# Nanobody edits against a DUF493 domain-containing protein

The surface covered by the binder consists of several strands and an adjoining helix, where nonpolar side chains lie among arginines. It belongs to a DUF493 domain-containing protein from an Anaerolineaceae bacterium. All structures here, and every gain, loss or neutral effect, are computed rather than measured.

Target sequence: MDEQSQPQLEFPLLFPLRIIGEEAEDFEEFVLEIVRRHVPDLLSENVVSRLSREQRYRSISVEFIAQNRAQVDNLCQELSQHKRIKMLL

Starting nanobody: EVQLQESGGGLVQAGGSLRLSCAASGRTFSIALTGWFRQAPGKEREFVAEIRKILGFTYYADSVKGRFTISRDNAKNTVYLQMNSLKPEDTAVYYCAAVGEDEFEYAYWGQGTQVTVSS

Co-folded model of the target and the binder:
């Protein structure tokens, strides 16, 4: 976060998040189960799945209207607790 | 293409403080994550801290929690690592690294800056 020049965030706002882990058949379902607990109205059209060039990693990109900072903090905290999730962007 | 340049390393006594800087140039708007890693002689490179572009979320290795703080100044395209209560075991070459928006791992690396903590 910018220490001095970051505008104060005003919610609701559109929040993009990329969730990266090792490729597995159930990775998208695993990720989306967690995301939907925090974003129950997540639209399937706002979910994009991509493989890395070498097909070792998969990213799930989600975009949603975040209502407040706590929603984002709680989502990212839960995602970060799972070893299958290597990186949040 | 992103270029990273570390600075601020040096020699400091145990218990002291040092601030490292990581200046980014090039396509800096595409950086999604910036982190610090370190490598001591004879050891593998280890993660130290990272800061995400989105809302500035931070994460720290257990060994540095409470002593190190990562922060960002977007106006200067610079990420800092404030290192307090330094210990001899913090002695290492510190590397800045970044993940771009389309990447799946740390892809851009600086050349490193030496931090030496004396007893």
């Amino acid at each position: 976060m910018d220490e001095q020049s970051q505008p104060q965030l005003e919610f609701p706002l559109l929040f993009p998040l990329r969730i990266i882990g090792e490729e597995a058949e159930d990775f998208e379902e695993f990720v989306l189960e967690i995301v939907r607990r925090h974003v129950p109205d997540l639209l399937s059209e706002n979910v994009v799945s991509r493989l890395s060039r070498e097909q070792r990693y998969r990213s799930i990109s989600v975009e949603f209207i975040a209502q407040n900072r706590a929603q984002v903090d709680n989502l990212c905290q839960e995602l970060s607790q799972h070893k299958r999730i290597k990186m949040l962007l | 293409e992103v270029q990273l340049q570390e600075s601020g390393g040096g020699l400091v006594q145990a218990g002291g403080s040092l601030r490292l800087s990581c200046a980014a140039s090039g396509r800096t708007f595409s950086i999604a994550l910036t982190g610090w890693f370190r490598q001591a002689p004879g050891k593998e490179r280890e993660f130290v801290a990272e800061i995400r572009k989105i809302l500035g979320f931070t994460y720290y290795a257990d060994s540095v929690k409470g002593r190190f703080t990562i922060s960002r100044d977007n106006a200067k395209n610079t990420v800092y690592l404030q290192m307090n209560s330094l210990k001899p075991e913090d002695t290492a070459v510190y590397y800045c690294a970044a993940v771009g928006e389309d990447e799946f791992e740390y892809a851009y690396w600086g050349q490193g800056t030496q931090v030496t903590v004396s007893s």

Numbering is sequential along each chain and follows no antibody scheme. Every edit is to the binder, and each trial is compared with the baseline, the best design so far.

## Ile54Arg and Leu55Tyr

Under Ile54Arg and Leu55Tyr, predicted affinity holds steady. In CDR2, the arginine inherits isoleucine's contact with target Pro16. The tyrosine keeps leucine's contacts with target Leu9 and Phe15, reaches Leu13 and hydrogen-bonds to the Leu14 backbone. These additions bring no evident advantage, and the baseline stands.

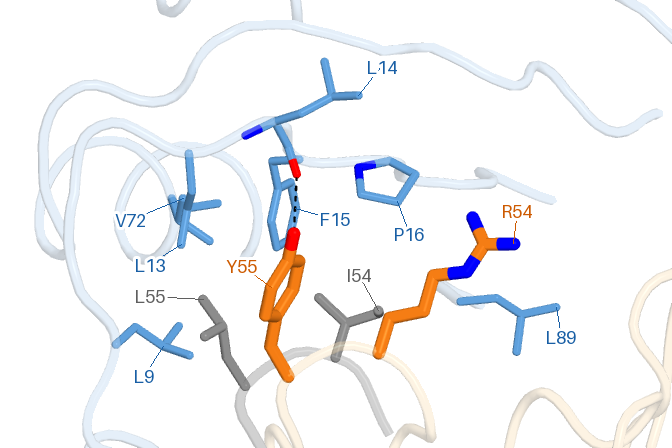
Ile54Arg and Leu55Tyr near target Leu9, Phe15 and Pro16, with old side chains gray, new ones orange and target residues blue. Only one of the repeated predictions is pictured each time, with dashes for its possible hydrogen bonds; a bond that most other predictions lack is treated as absent in the text.

## Phe104Asp

Phe104Asp is best read as a predicted downgrade to binding. The original CDR3 ring lies against target Ile20, Arg50, Leu51, Ser52, Tyr57, Arg58 and Ser59, whereas the aspartate variant cannot be placed reliably. A short, charged group probably cannot replace that broad packing, even near arginines. The edit is dropped.

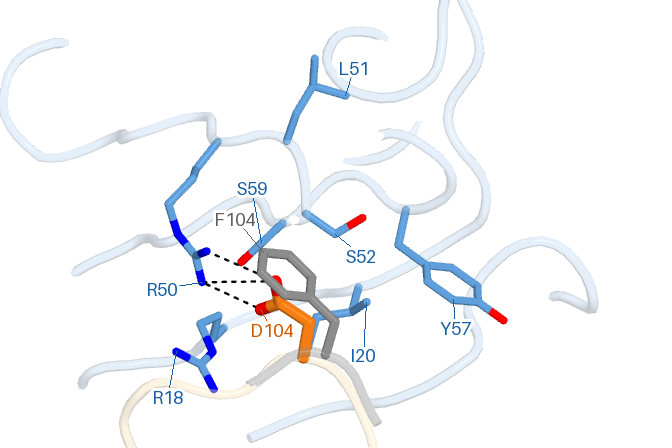
Phe104Asp among target Ile20, Arg50, Ser52 and Tyr57.

## Asp102Gln and Glu103Asp

The likely effect of Asp102Gln and Glu103Asp is that binding gets neither stronger nor weaker. At CDR3 position 102, a salt bridge to target Arg50 becomes a hydrogen bond, suggesting that the charge is dispensable. Position 103 still bonds to target Arg18 through the backbone, which a shorter side chain need not disturb. Neither edit is kept.

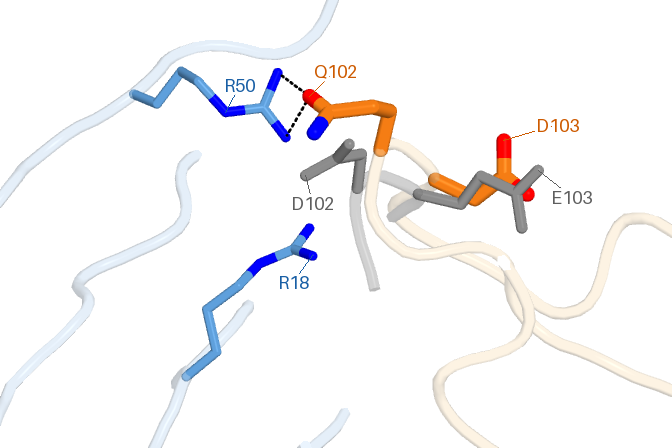
Asp102Gln and Glu103Asp beside target Arg18 and Arg50.

## Gly56Gln

Once Gly56Gln is made, the modelled interaction is undermined. Neither residue makes lasting contact with the target, so contacts do not explain the loss. Glycine may permit a CDR2 backbone shape that other residues adopt less easily, and it stays.

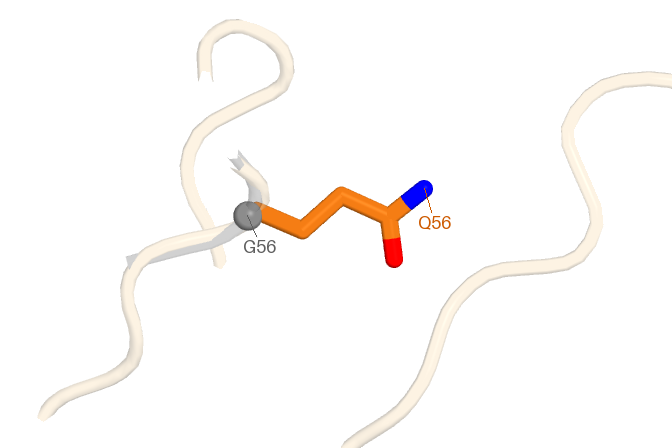
Gly56Gln, with the old binder overlaid on the new pose and no target residue near enough to draw.

## Gly56Asp and Phe104Trp

It would seem that Gly56Asp and Phe104Trp leave predicted affinity lower. Asp56 stays clear of the target, and tryptophan meets the same residues as phenylalanine. Binder Tyr59 reaches target Ser80, but binder Phe57 loses target Arg69 and the salt bridge from Asp102 disappears. Removing the glycine could again be responsible, so the larger ring cannot be judged separately. Both edits are discarded.

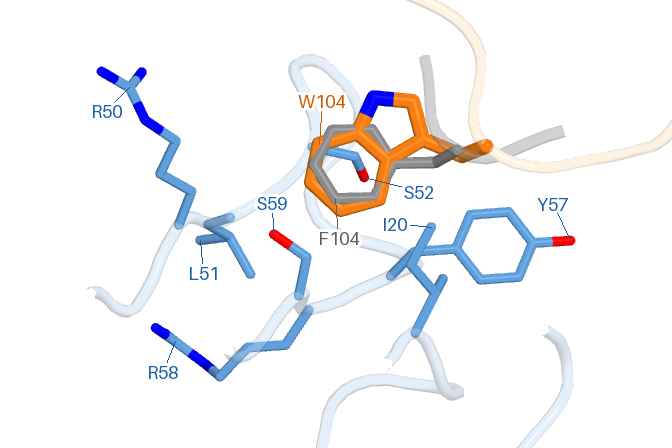
Phe104Trp against target Ile20, Arg50, Ser52 and Tyr57.

## Phe57Leu and Glu103Tyr

The next edits are Phe57Leu and Glu103Tyr, and the predicted outcome is a steep decline. Beforehand, binder Phe57 rests on target Phe15, Arg69 and Val72, and Glu103 has a backbone hydrogen bond to target Arg18. Afterwards, no dependable pose emerges. Lost ring surface in CDR2 or added bulk in CDR3 could be the cause, and the baseline is retained.

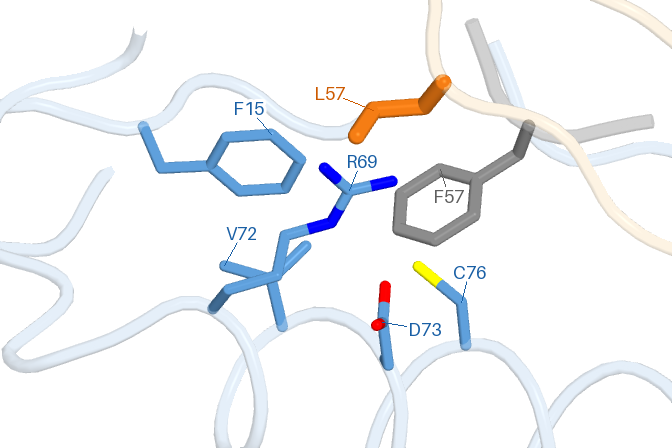
Phe57Leu near target Phe15, Arg69 and Val72.

## Thr58Pro and Glu101Arg

Under Thr58Pro and Glu101Arg, predicted affinity goes up. Binder position 58 has no stable target contact before or after, and CDR3 position 101 keeps its backbone bond to target Arg18 despite the charge reversal. Binder Phe57 loses target Arg69. These contacts leave the gain unexplained, although proline might stiffen CDR2. Both edits enter the baseline.

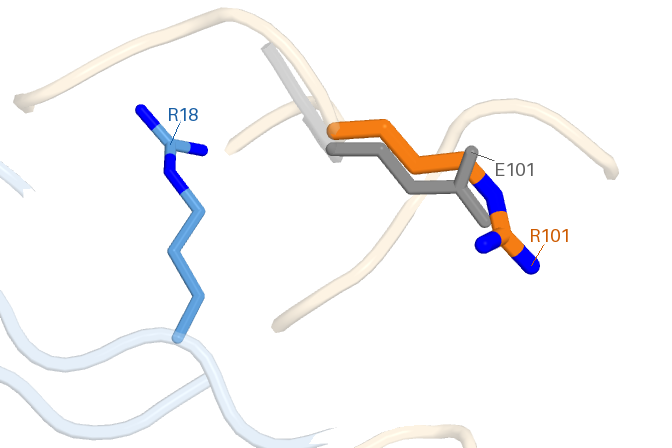
Glu101Arg beside target Arg18.

## Leu55Val

Leu55Val counts as a predicted downgrade to binding. Valine touches target Leu9 and Phe15 just as leucine does. Being shorter, it may fill this nonpolar patch less fully in the present pose, though the unchanged partners cannot confirm this. Leucine stays.

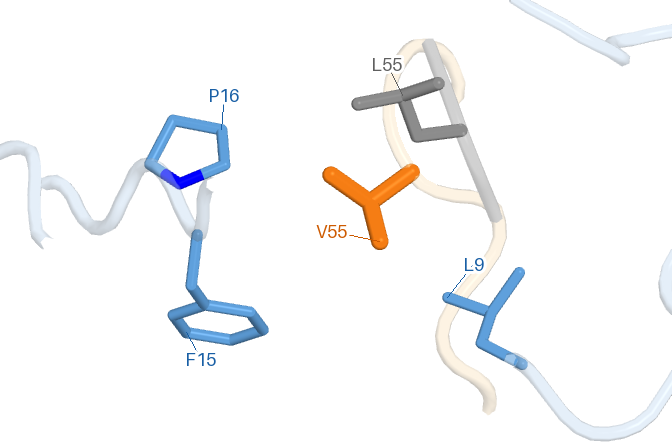
Leu55Val near target Leu9, Phe15 and Pro16, with the old binder overlaid on the new pose.

## Tyr59Lys

The likely effect of Tyr59Lys is that binding gets stronger. The CDR2 tyrosine has no persistent target contact, and the lysine only grazes target Lys86. The pose shifts, however: binder Arg52 gains target Leu88, while binder Leu55 gains target Val72 and a backbone hydrogen bond to Arg69. The benefit probably comes from this reseating, and the variant becomes the baseline.

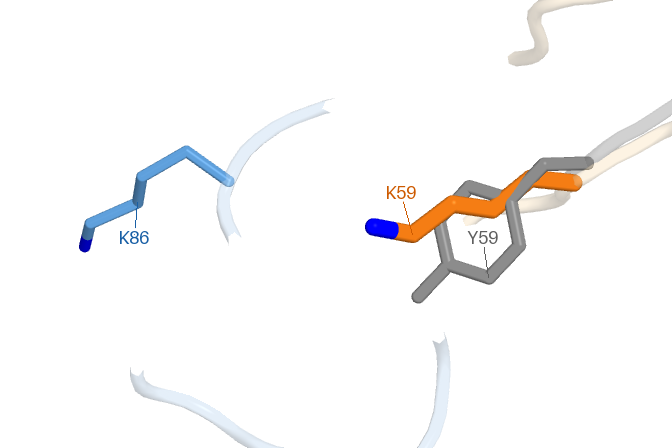
Tyr59Lys near target Lys86.

## Arg52Leu and Tyr106Arg

Once Arg52Leu and Tyr106Arg are made, the modelled interaction is severely undermined. Leucine at CDR2 position 52 keeps target Leu88 and Leu89 but loses Phe15, and arginine in CDR3 gives up tyrosine's contact with target Met87. The pose moves, breaking the backbone bonds of binder Asp102 and Glu103. Binder Arg101 gains a bond to the target Leu89 backbone but presses against the like-charged target Arg18. Either edit could start this rearrangement, and neither is kept.

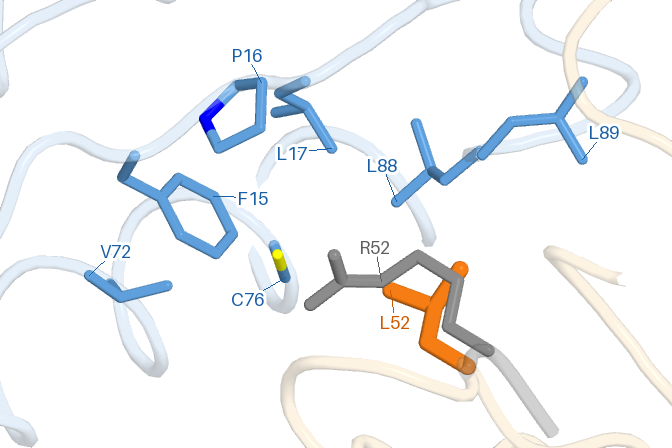
Arg52Leu near target Phe15, Leu88 and Leu89.

## Phe57Asn

It would seem that Phe57Asn leaves predicted affinity lower. In the current baseline, the ring lies along the target helix at Cys76, Gln77 and Ser80. Asparagine instead hydrogen-bonds to target Arg69 and Asp73, and binder Arg52 loses target Phe15. Exposed polar bonds compete with water and may not repay the lost packing. Phenylalanine remains.

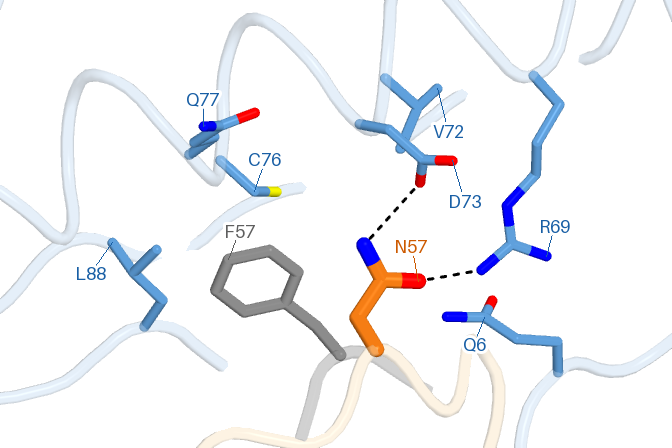
Phe57Asn beside target Arg69, Asp73, Cys76 and Gln77.

## Ile51Leu and Phe104Lys

The binder next receives Ile51Leu and Phe104Lys, and the predicted outcome is a large decline. Binder Ile51 has no regular target contact, whereas Phe104 covers the patch around target Ile20. The variant yields no trustworthy placement. Lysine removes the ring and would bring positive charge near target Arg50, a plausible cause, though Ile51Leu may contribute. The baseline is unchanged.

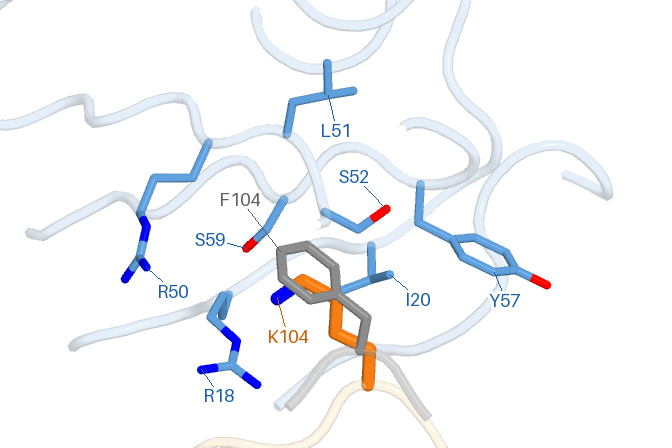
Phe104Lys among target Arg18, Ile20, Arg50 and Tyr57.

## Gly100Tyr and Phe104Leu

Under Gly100Tyr and Phe104Leu, predicted affinity goes down sharply. In CDR3, glycine brushes target Arg18 and Leu89, and tyrosine brushes only the latter. Leucine retains just target Ile20 and Ser52 from the ring's broad footprint, and binder Asp102 loses its backbone bond to target Arg50. Nonpolar character alone may be insufficient at 104, although replacing the glycine could also distort the loop. Both edits are dropped.

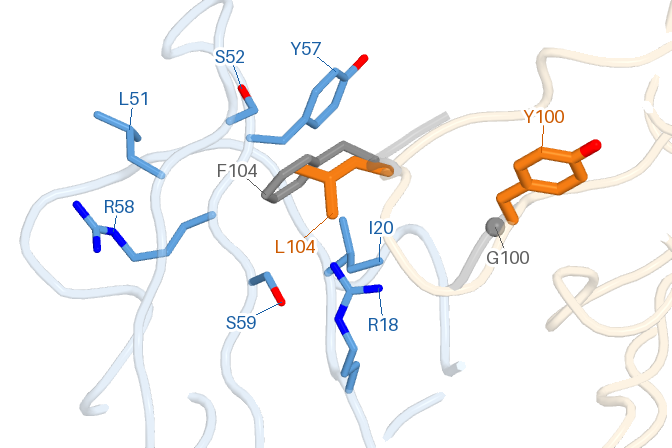
Gly100Tyr and Phe104Leu near target Arg18, Ile20 and Ser52.

## Leu33Tyr

Leu33Tyr amounts to a major predicted downgrade to binding. The CDR1 leucine sits against target Met87 and Leu89, and with tyrosine the complex cannot be modelled with confidence. This nonpolar spot probably lacks room for a long, rigid ring with a polar tip. Leucine is retained.

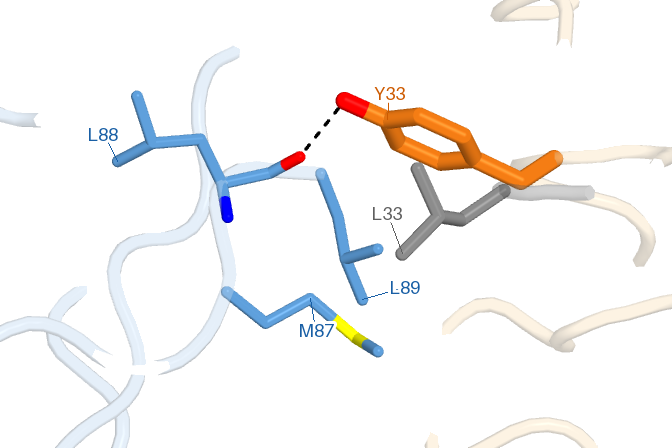
Leu33Tyr beside target Met87, Leu88 and Leu89.

## Arg52Met and Leu55Val

The likely effect of Arg52Met and Leu55Val is that binding gets stronger. Methionine keeps arginine's contacts with target Phe15, Leu88 and Leu89, plausibly suiting them because it is long and flexible but uncharged. Valine preserves leucine's contacts with target Leu9, Phe15 and Val72 and the backbone bond to Arg69. Binder Ile54 gains target Pro16, while binder Phe57 loses target Ser80. Valine alone fared worse earlier, but the baseline has since changed pose, so credit cannot be divided. Both edits are carried forward.

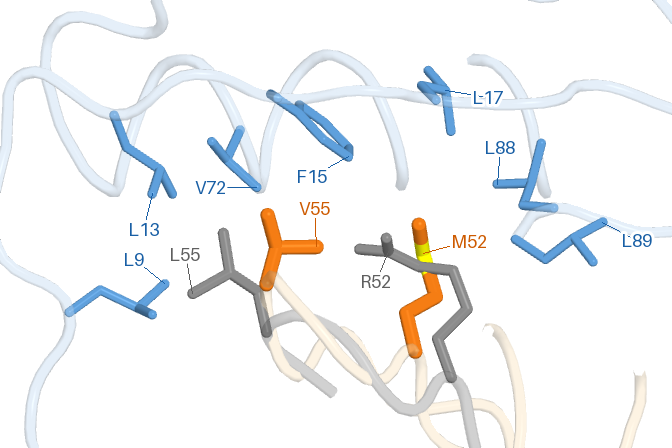
Arg52Met and Leu55Val against target Leu9, Phe15, Val72, Leu88 and Leu89.

## Phe57Val

Once Phe57Val is made, the modelled interaction is weakened. The ring spans target Asp73, Cys76 and Gln77, whereas valine reaches only Cys76. As with asparagine, the smaller side chain seems to cover too little of the helix. The baseline stands.

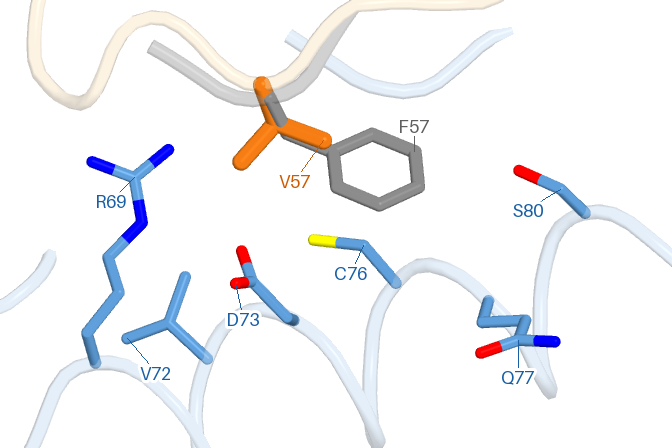
Phe57Val beside target Asp73, Cys76 and Gln77.

## The resulting design

The best design carries Arg52Met, Leu55Val, Thr58Pro, Tyr59Lys and Glu101Arg. It is predicted to bind far better than the starting nanobody, with a confidently modelled interface.

Final sequence: EVQLQESGGGLVQAGGSLRLSCAASGRTFSIALTGWFRQAPGKEREFVAEIMKIVGFPKYADSVKGRFTISRDNAKNTVYLQMNSLKPEDTAVYYCAAVGRDEFEYAYWGQGTQVTVSS

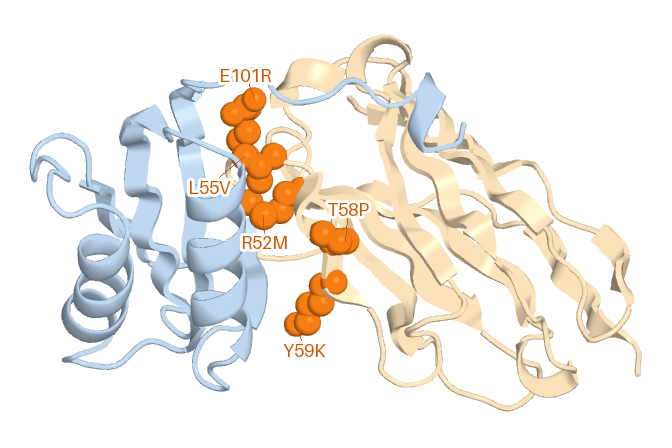
The whole final complex, with the target pale blue, the binder pale orange and side chains that differ from the start as orange spheres.

## What the target wants from a binder

The predictions favor phenylalanine at binder position 104, over the strands around target Ile20, and at binder position 57, along the helix at target Cys76. Between these rings, they favor nonpolar coverage: binder Met52 and Val55, introduced together, around target Phe15, and binder Leu33, Val99 and Tyr106 at target Met87.

Binder positions 101 to 103 hold target Arg18 and Arg50 through backbone hydrogen bonds, so loop shape appears to matter more there than charge pairing. Lys59, and Pro58 together with Arg101, are also favored, probably through indirect effects.

The predictions argue against smaller or charged replacements for either phenylalanine, a bulky ring at binder position 33, and loss of binder Gly56. New hydrogen bonds do not by themselves improve predicted binding, least of all when they replace broad packing.